# Side-chain substitutions in a minibinder against an Acinetobacter acyl-CoA dehydrogenase family protein

A surface that mixes hydrocarbon with hydroxyl groups and exposed backbone poses a chemical problem: a binder must cover the nonpolar parts without leaving buried polar groups unpaired. The site examined here, on an acyl-CoA dehydrogenase family protein from Acinetobacter, presented this mixture across its helices and a short strand. All structures and binding effects were predicted computationally, and none was measured.

Target sequence: MILNAEQSMVQEMMRNYAQNQLKPTAAHRDKTHEFPAQELKDLGALGAMGMTVPDEWGGAGMDYVSLVLAIEEIAAGDGAISTIVSVQNSLICGITLAYGSEQQKQTYLPKFASGEWLGCFCLTDFAHSYASSPEPYFVQHLESFQHPYFII

Starting 69-residue minibinder: DIYRRILNFLRNNLDILKAVLDAIEKNGGDGKFFFFPDFSPPTVIKILKEFAEKMEKRIKEVEEKIKNS

Predicted complex (target, then binder):
């Protein structure tokens, strides 16, 4: 398969990050169960958390092939991180784009696409009182997170 | 082949979405999507099910492209 210039650039950028920053430390994160807060912040800065989100909502506005290539390169470095990034793009951003009101998209998509907010689904009986928070719970607790509020 | 890679990506994300729906149903049908506080739990479940159906349809379309190549 021949990639266009944008697809090739995305693949190279993600490969470089994954091989240099994810792969060398992935075994340690897996052993210690450390949450990859800095790695997700880096990936958000690279545009990986909203790859197909339109530019008007703060996304990278890239095609679906670029997204798949990026996730594959991230997975080659760290499989767990690739799952978080894949869910953020496909489920969190995808559902917000498909079903969000214009106000919801304006509020949430820039924060999802930058990676400042990670989307989550919480069961009512096990969730803290986060439903009315002006900021998403995971953003406020990213560095101090102790509970599995993520639904993989 | 790019279509097979897209298919694997779609299947992985659908599996995750189905696991979320299964967890909600096992816990009595309650669920929240923190970034949609105006949605009731039944509305969130409906949206997740509709999105899963969209993903299944997309998967079938990609499968047909693979068969016809």
């Amino acid at each position: 398969m021949i990639l266009n210039a944008e697809q090739s650039m995305v693949q190279e950028m993600m490969r470089n990050y994954a091989q240099n920053q994810l792969k060398p430390t992935a075994a340690h994160r897996d052993k210690t169960h450390e949450f990859p807060a800095q790695e997700l912040k880096d990936l958000g800065a690279l545009g990986a958390m909203g790859m197909t989100v339109p530019d008007e909502w703060g996304g990278a506005g890239m095609d679906y092939v670029s997204l798949v290539l990026a996730i594959e390169e991230i997975a080659a470095g760290d499989g767990a991180i690739s799952t978080i990034v894949s869910v953020q793009n496909s489920l969190i951003c995808g559902i917000t784009l498909a079903y969000g009101s214009e106000q919801q998209k304006q509020t949430y998509l820039p924060k999802f696409a930058s990676g400042e907010w990670l989307g989550c689904f919480c069961l009512t009986d096990f969730a803290h009182s986060y439903a009315s928070s002006p900021e998403p719970y995971f953003v406020q607790h990213l560095e101090s997170f102790q509970h599995p509020y993520f639904i993989i | 082949d790019i279509y097979r890679r897209i298919l694997n990506f779609l299947r992985n994300n659908l599996d995750i979405l189905k696991a979320v729906l299964d967890a909600i149903e096992k816990n009595g049908g309650d669920g929240k999507f923190f970034f949609f506080p105006d949605f009731s739990p039944p509305t969130v479940i409906k949206i997740l099910k509709e999105f899963a159906e969209k993903m299944e349809k997309r998967i079938k379309e990609v499968e047909e492209k693979i068969k016809n190549s």

Initially, the binder's first helix ran from target Tyr64 past Ser90 and Leu91 to Phe121. A strand and loop lay near target Cys122, Thr96 and Tyr108, and the second helix reached Leu91, Ile95 and Tyr99. Each variant was built on and compared with the best design so far. Throughout, residues numbered 64 or higher belong to the target, and lower numbers to the binder.

## The two helices and the intervening loop

Ile6→Val/Ile16→Leu ranked lower than the starting design. Both positions lay in the first helix. Val6 still touched Tyr64, while Leu16 kept Leu91 but exchanged Val87 for Ile152. Nearby, Leu17 lost Leu91, Arg5 lost its packing with Glu72, and Asn13 traded packing for a hydrogen bond at Ser90. A shorter side chain and a shifted branch point may together have loosened the helix.

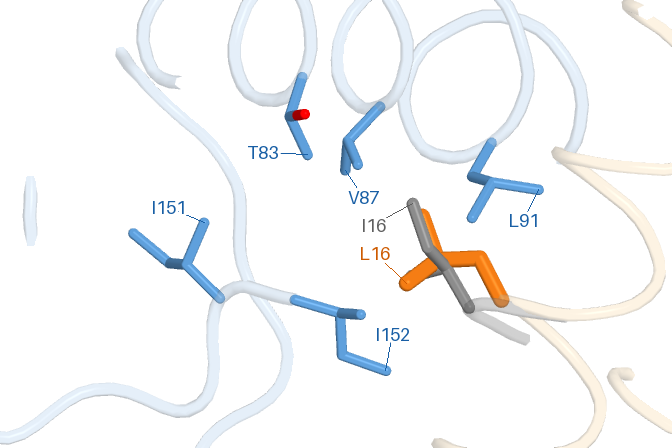
Ile16→Leu near target Val87, Leu91 and Ile152, with the old side chain in gray, the new one in orange and target residues in blue. Here and below, any dashes link polar atoms that lie close in one sampled model; a bond that most other predictions lack is treated as absent in the text.

With Phe36→Ile/Ile47→Leu, predicted affinity fell. In the loop, the ring at position 36 had rested against Thr96, whereas isoleucine met Gln104. Position 47, in the second helix, contacted Tyr99 before and after. The loop showed the clearer change, but these contacts alone did not establish the cause.

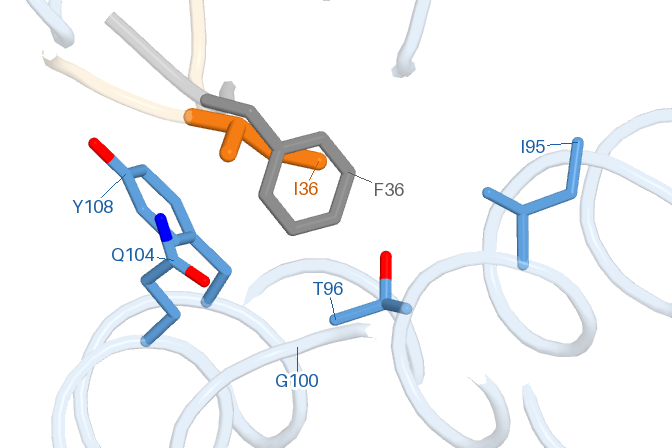
Phe36→Ile among target Ile95, Thr96, Gln104 and Tyr108.

Pro37→Thr/Phe51→Tyr left the ranking essentially unchanged. Thr37 gave up the loop proline's faint contact with Tyr108. In the second helix, Tyr51 retained the ring's contacts with Leu91, Gly94, Ile95 and Tyr99, and formed hydrogen bonds to the Ser90 backbone and, through its own backbone, to Tyr99. The new bonding may only have repaid the cost of removing water from a hydroxyl.

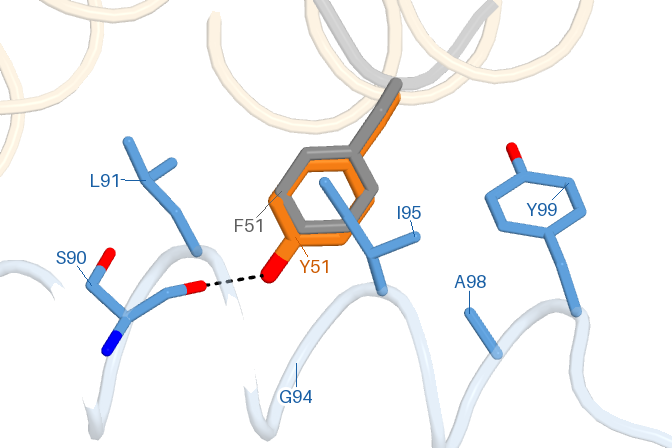
Phe51→Tyr beside target Ser90, Leu91, Ile95 and Tyr99.

Phe34→Tyr/Phe36→Leu came out level in the prediction. The pose shifted, and strand residue 34 extended its contacts from Cys122 to Cys120, Phe145 and Tyr149. Phe35 gained Ile92, and Glu50 hydrogen-bonded to Tyr99. Leu36 exchanged Thr96 for Gln104 just as isoleucine had, so that exchange did not necessarily carry a net penalty.

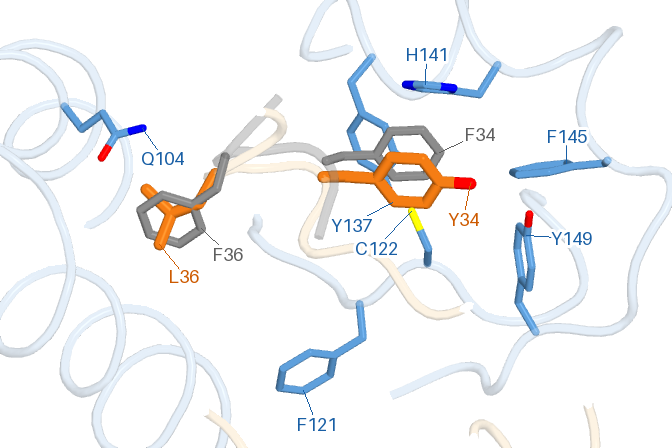
Phe34→Tyr/Phe36→Leu with target Gln104, Cys122, Phe145 and Tyr149.

For Leu10→Asp/Phe39→Tyr, predicted affinity was about the same. Asp10 preserved the first helix's contact with Tyr64 and added a hydrogen bond to it. Loop residue 39, previously only grazing the target, now hydrogen-bonded to Gln104 and the Tyr99 backbone, and Asn13 bonded to Ser90. These bonds probably replaced similar ones to water. None of the substitutions up to this point was retained.

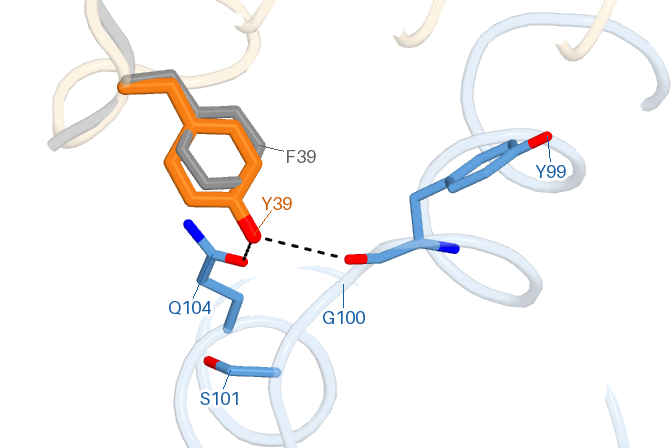
Phe39→Tyr near target Tyr99, Gly100 and Gln104.

## The first helix and the neighboring strand

Phe9→His/Asn13→Met ranked higher and became the best design so far. The smaller His9 ring kept Tyr64 and Val68, released Leu67 and Ile71, touched Ser86 and hydrogen-bonded to Ser90. One turn along, Met13 gave up asparagine's hydrogen bond to Ser86 but spanned Ser86, Val87, Ser90 and Leu91. Ile6 gained Val68 and Phe35 gained Phe121, although Ile16 lost Val87 and Leu17 lost Leu91. The pair plausibly suited this mixed surface by pairing a serine hydroxyl while covering the adjacent hydrocarbon, though their contributions could not be separated.

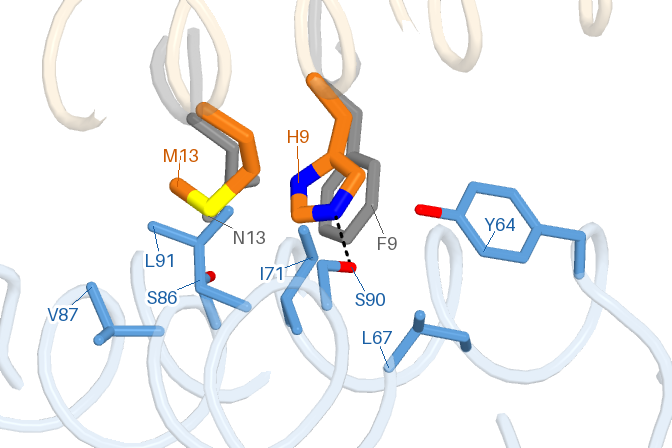
Phe9→His/Asn13→Met facing target Tyr64, Ser86, Val87, Ser90 and Leu91.

Ala23→Trp/Phe34→Leu ranked about equally with that design and was not kept. Despite its bulk, Trp23 in the first helix contacted only Leu123, as alanine had. Position 34 was marginal to the interface with either side chain. As the pose shifted, Pro37 gained Tyr108, while Phe33 lost Phe121 and Phe35 lost Ile95, suggesting that gains and losses offset each other.

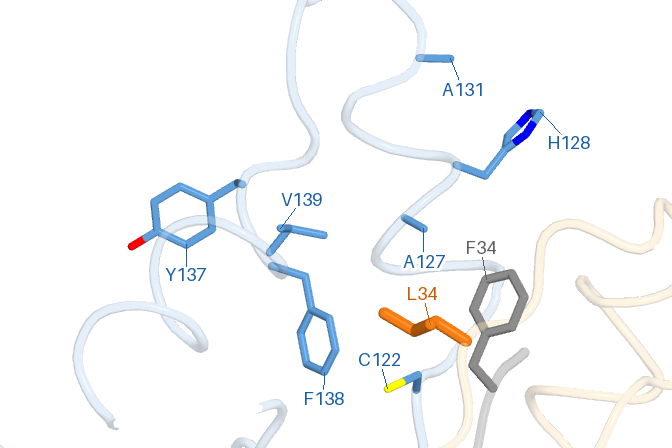
Phe34→Leu near target Cys122, Tyr137 and Phe138.

Predicted affinity also held steady with His9→Tyr/Asp38→Glu, which was set aside. Tyr9 kept the Ser90 hydrogen bond, added one to the Ser86 backbone and recovered Leu67 and Ile71. However, Arg5 and Ile6 lost packing contacts, and Val87 passed from Met13 to Ile16. Loop residue 38 remained peripheral. Either polar ring therefore appeared acceptable at position 9.

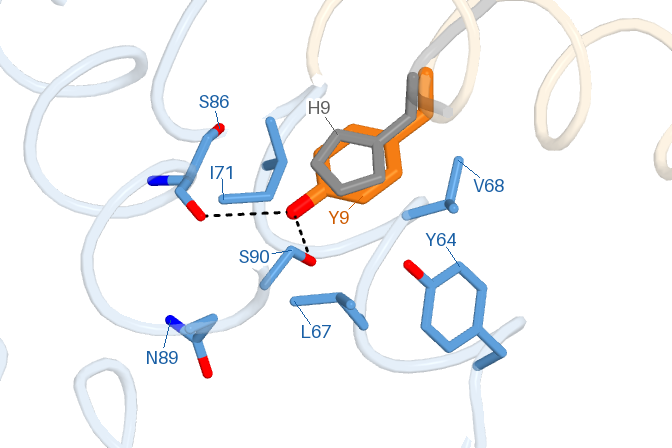
His9→Tyr among target Tyr64, Leu67, Ile71, Ser86 and Ser90.

## The strand and loop around position 35

Phe35→Gln/Phe51→Trp came out behind in the prediction. Phe35 had covered Ile92, Ile95 and Phe121, whereas glutamine merely brushed Cys120 and Tyr137. Trp51 hydrogen-bonded to the Ser90 backbone but lost Leu91 and the backbone bond to Tyr99. Phe33 and Phe36 also lost contacts, while Asp38 gained Gln104. Reduced nonpolar coverage was a likely cause, and either substitution could have contributed.

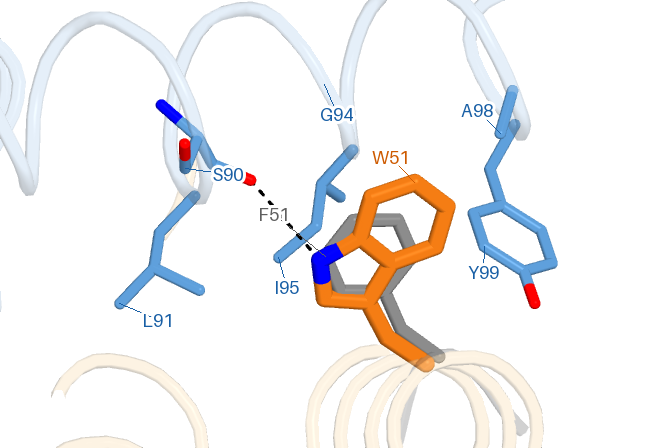
Phe51→Trp beside target Ser90, Leu91, Ile95 and Tyr99.

Lys32→Arg/Pro37→Tyr made no appreciable difference to the ranking and was not adopted. Arg32 lost the strand lysine's contact with Thr124, and Tyr37 replaced proline's contact with Pro136 by glancing approaches to Tyr108 and Glu143. Phe35 also left Phe121. Neither larger side chain found a firm partner, and the lost contacts seemed dispensable.

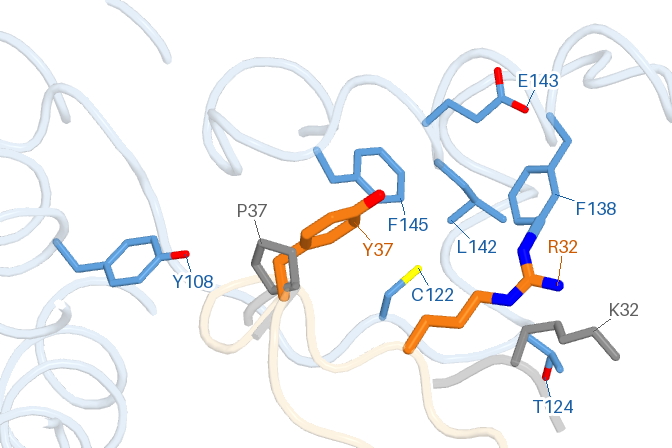
Lys32→Arg/Pro37→Tyr with target Tyr108, Thr124 and Glu143.

With Val20→Ile/Phe35→Pro, predicted affinity rose, and both substitutions were carried forward. Ile20 kept the first helix against Phe121 with a slightly larger side chain. Pro35 settled against Thr96, Tyr108 and Phe112, away from phenylalanine's former partners Ile92, Ile95 and Phe121. Lys32 formed a backbone-to-backbone hydrogen bond with Cys122, Ile16 regained Val87, and Leu17 regained Leu91. Proline restricts the backbone and fits well against aromatic rings, so it may have helped align the strand, but Ile20 could also have contributed.

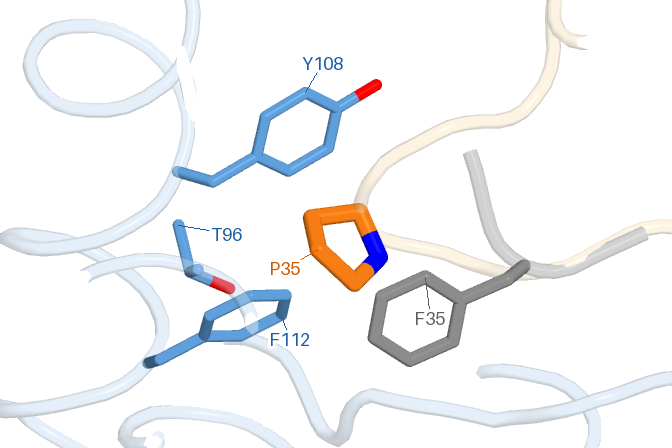
Phe35→Pro beside target Thr96, Tyr108 and Phe112, with the old binder superimposed on the new pose.

Asp30→Gly/Phe34→Pro was expected to reduce affinity relative to this new best design. Phe34 had contacted Cys120 and Cys122 and paired its backbone with that of Cys120. Proline, which has no amide hydrogen, lost these interactions. Backbone bonds appeared from Pro34 to Tyr108 and from Pro35 to Gln104, while Pro37 left Tyr108. Disrupted strand pairing was the likeliest explanation, although Gly30 also added loop flexibility and lost a slight contact with Leu123.

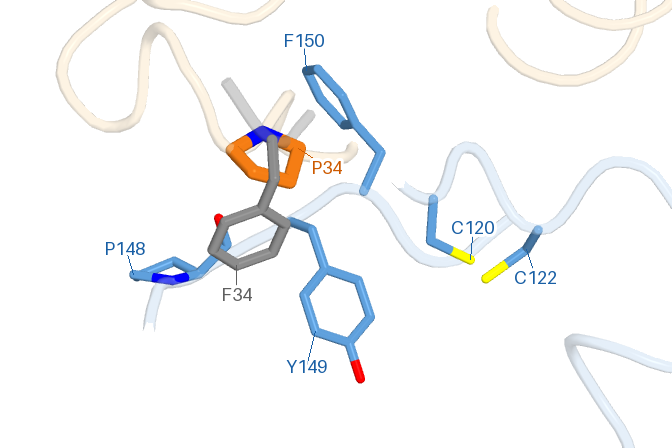
Phe34→Pro near target Cys120, Cys122 and Tyr149.

Asn27→Leu/Pro35→His ranked lower. Leu27, in the first helix, made firmer contact with Leu123 than asparagine had. His35, however, left Thr96, Tyr108 and Phe112 and only skimmed the region around Asp125 and His128. In the shifted pose, Phe36 gained Tyr137, but the Lys32–Cys122 backbone bond disappeared, as did the Met13–Val87 and Leu17–Leu91 contacts. This near reversal of the earlier gains was consistent with Pro35 helping to position the binder.

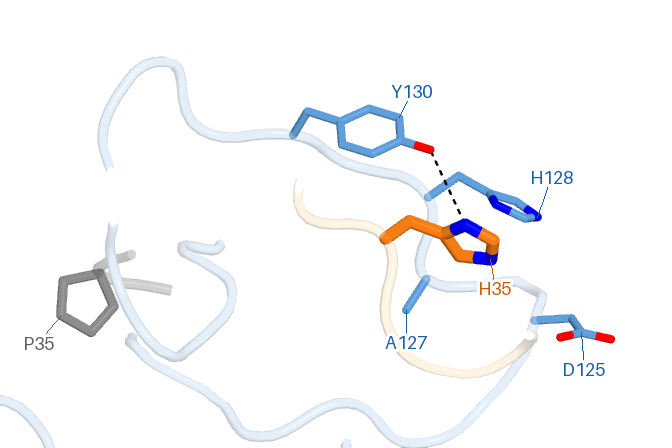
Pro35→His near target Asp125, Ala127 and His128, with the old binder superimposed on the new pose.

## The Leu91 patch and the strand edge

Predicted affinity was lower for Met13→Ile/Phe36→Gln. The shorter, branched Ile13 kept Ser86, Ser90 and Leu91 but missed Val87. Phe36 had by now lain across Ile95, Tyr99, Gly100 and Gln104, whereas glutamine scarcely reached Tyr108. Ile16 and Met55 lost Leu91, and Phe33 lost Ile95. These nonpolar losses apparently outweighed a new hydrogen bond from Asn27 to the Leu123 backbone and a Pro35–Trp117 contact.

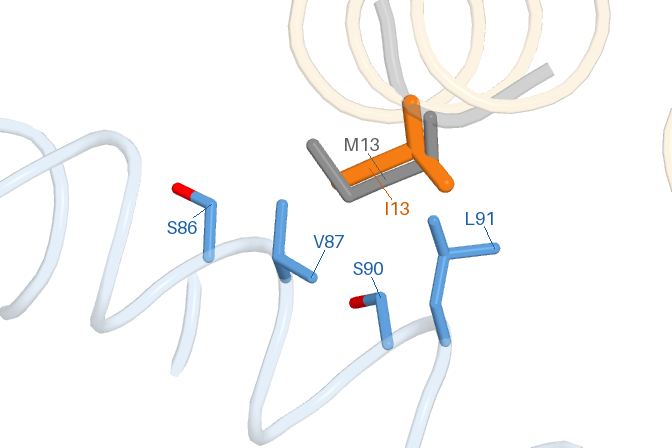
Met13→Ile facing target Ser86, Val87, Ser90 and Leu91.

Met13→Gln/Val62→Thr fell behind in the prediction. Gln13 hydrogen-bonded to Ser86 and still touched Ser90, but lost Val87 and Leu91. Position 62, in the second helix, had no persistent target contact with either residue, which pointed to position 13, although an effect on helix stability remained possible. Because glutamine resembles methionine in length, the result suggested that nonpolar character mattered here as well as reach.

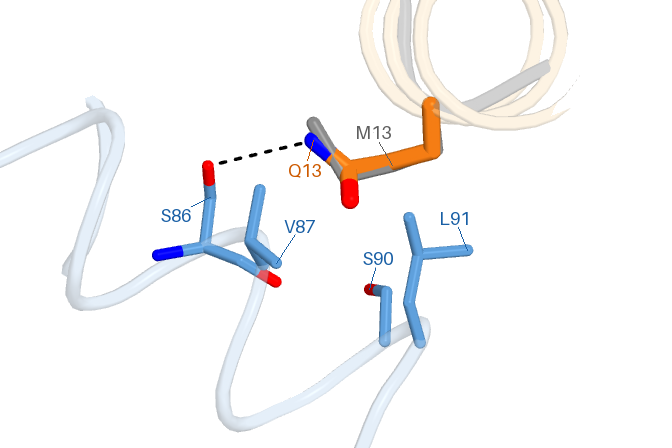
Met13→Gln beside target Ser86, Val87, Ser90 and Leu91.

For Lys32→Ile/Met55→Val, predicted affinity dropped. Ile32 lost the backbone bond to Cys122 and only grazed the target's strand. In the second helix, Val55 no longer reached Leu91 as methionine had, and Met13 lost Val87. The strand pairing and the hydrophobic patch were both disturbed, so either could have accounted for the decline.

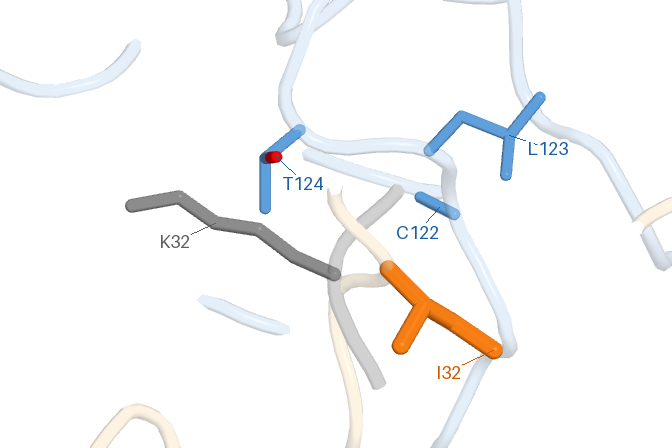
Lys32→Ile near target Cys122, Leu123 and Thr124, with the old binder superimposed on the new pose.

Phe34→Ile/Phe39→Leu ranked on a par with the best design so far and was not retained. Ile34 lost Cys122 but kept both its contact and its backbone bond with Cys120. Leu39 shed a marginal contact with Gln104, Phe36 lost Ile95, and Pro37 lost Tyr108. Set against the Pro34 variant, this suggested that backbone pairing mattered more than an aromatic ring at position 34.

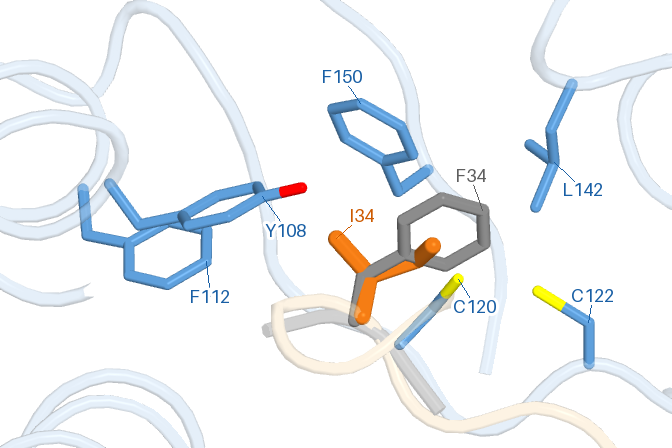
Phe34→Ile near target Cys120, Cys122 and Phe150.

## The complete interface

The best design overall carried Phe9→His/Asn13→Met/Val20→Ile/Phe35→Pro. It ranked higher than the starting design, and its interface was predicted with confidence.

Final sequence: DIYRRILNHLRNMLDILKAILDAIEKNGGDGKFFPFPDFSPPTVIKILKEFAEKMEKRIKEVEEKIKNS

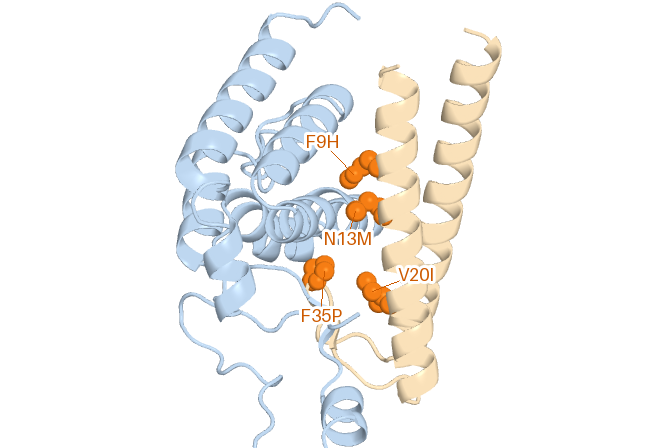
The final complex, with the target in pale blue, the binder in pale orange and side chains that differ from the start as orange spheres.

The predictions favored broad nonpolar coverage of target Val87, Leu91, Ile95 and Phe121, supplied by binder Met13, Ile16, Leu17, Ile20, Phe33, Phe51 and Met55. The clearest preference was for a long, unbranched, nonpolar side chain at position 13. Beside it, position 9 accepted histidine or tyrosine, each able to lie against Tyr64 and hydrogen-bond to Ser90. Ile6 and Leu10 further covered Tyr64, and Arg5 formed a salt bridge with Glu72.

At the other end, the favored arrangement paired the backbones of binder residues 32 and 34 with target Cys122 and Cys120. It placed a proline at position 35 against Tyr108 and Phe112, and a nonpolar ring at position 36 near Ile95 and Tyr99. Position 51 accommodated phenylalanine or tyrosine, and positions 37 to 39 appeared permissive.

Although substitutions were always tested in pairs, the predictions argued against polar side chains at positions 13, 35 and 36, proline at 34, tryptophan at 51, and shortening residues 13 or 55. Extra hydrogen bonds or bulk at the rim brought no predicted gain, whereas the higher-ranking variants combined coverage of the hydrophobic patch with well-placed partners for the target's polar groups.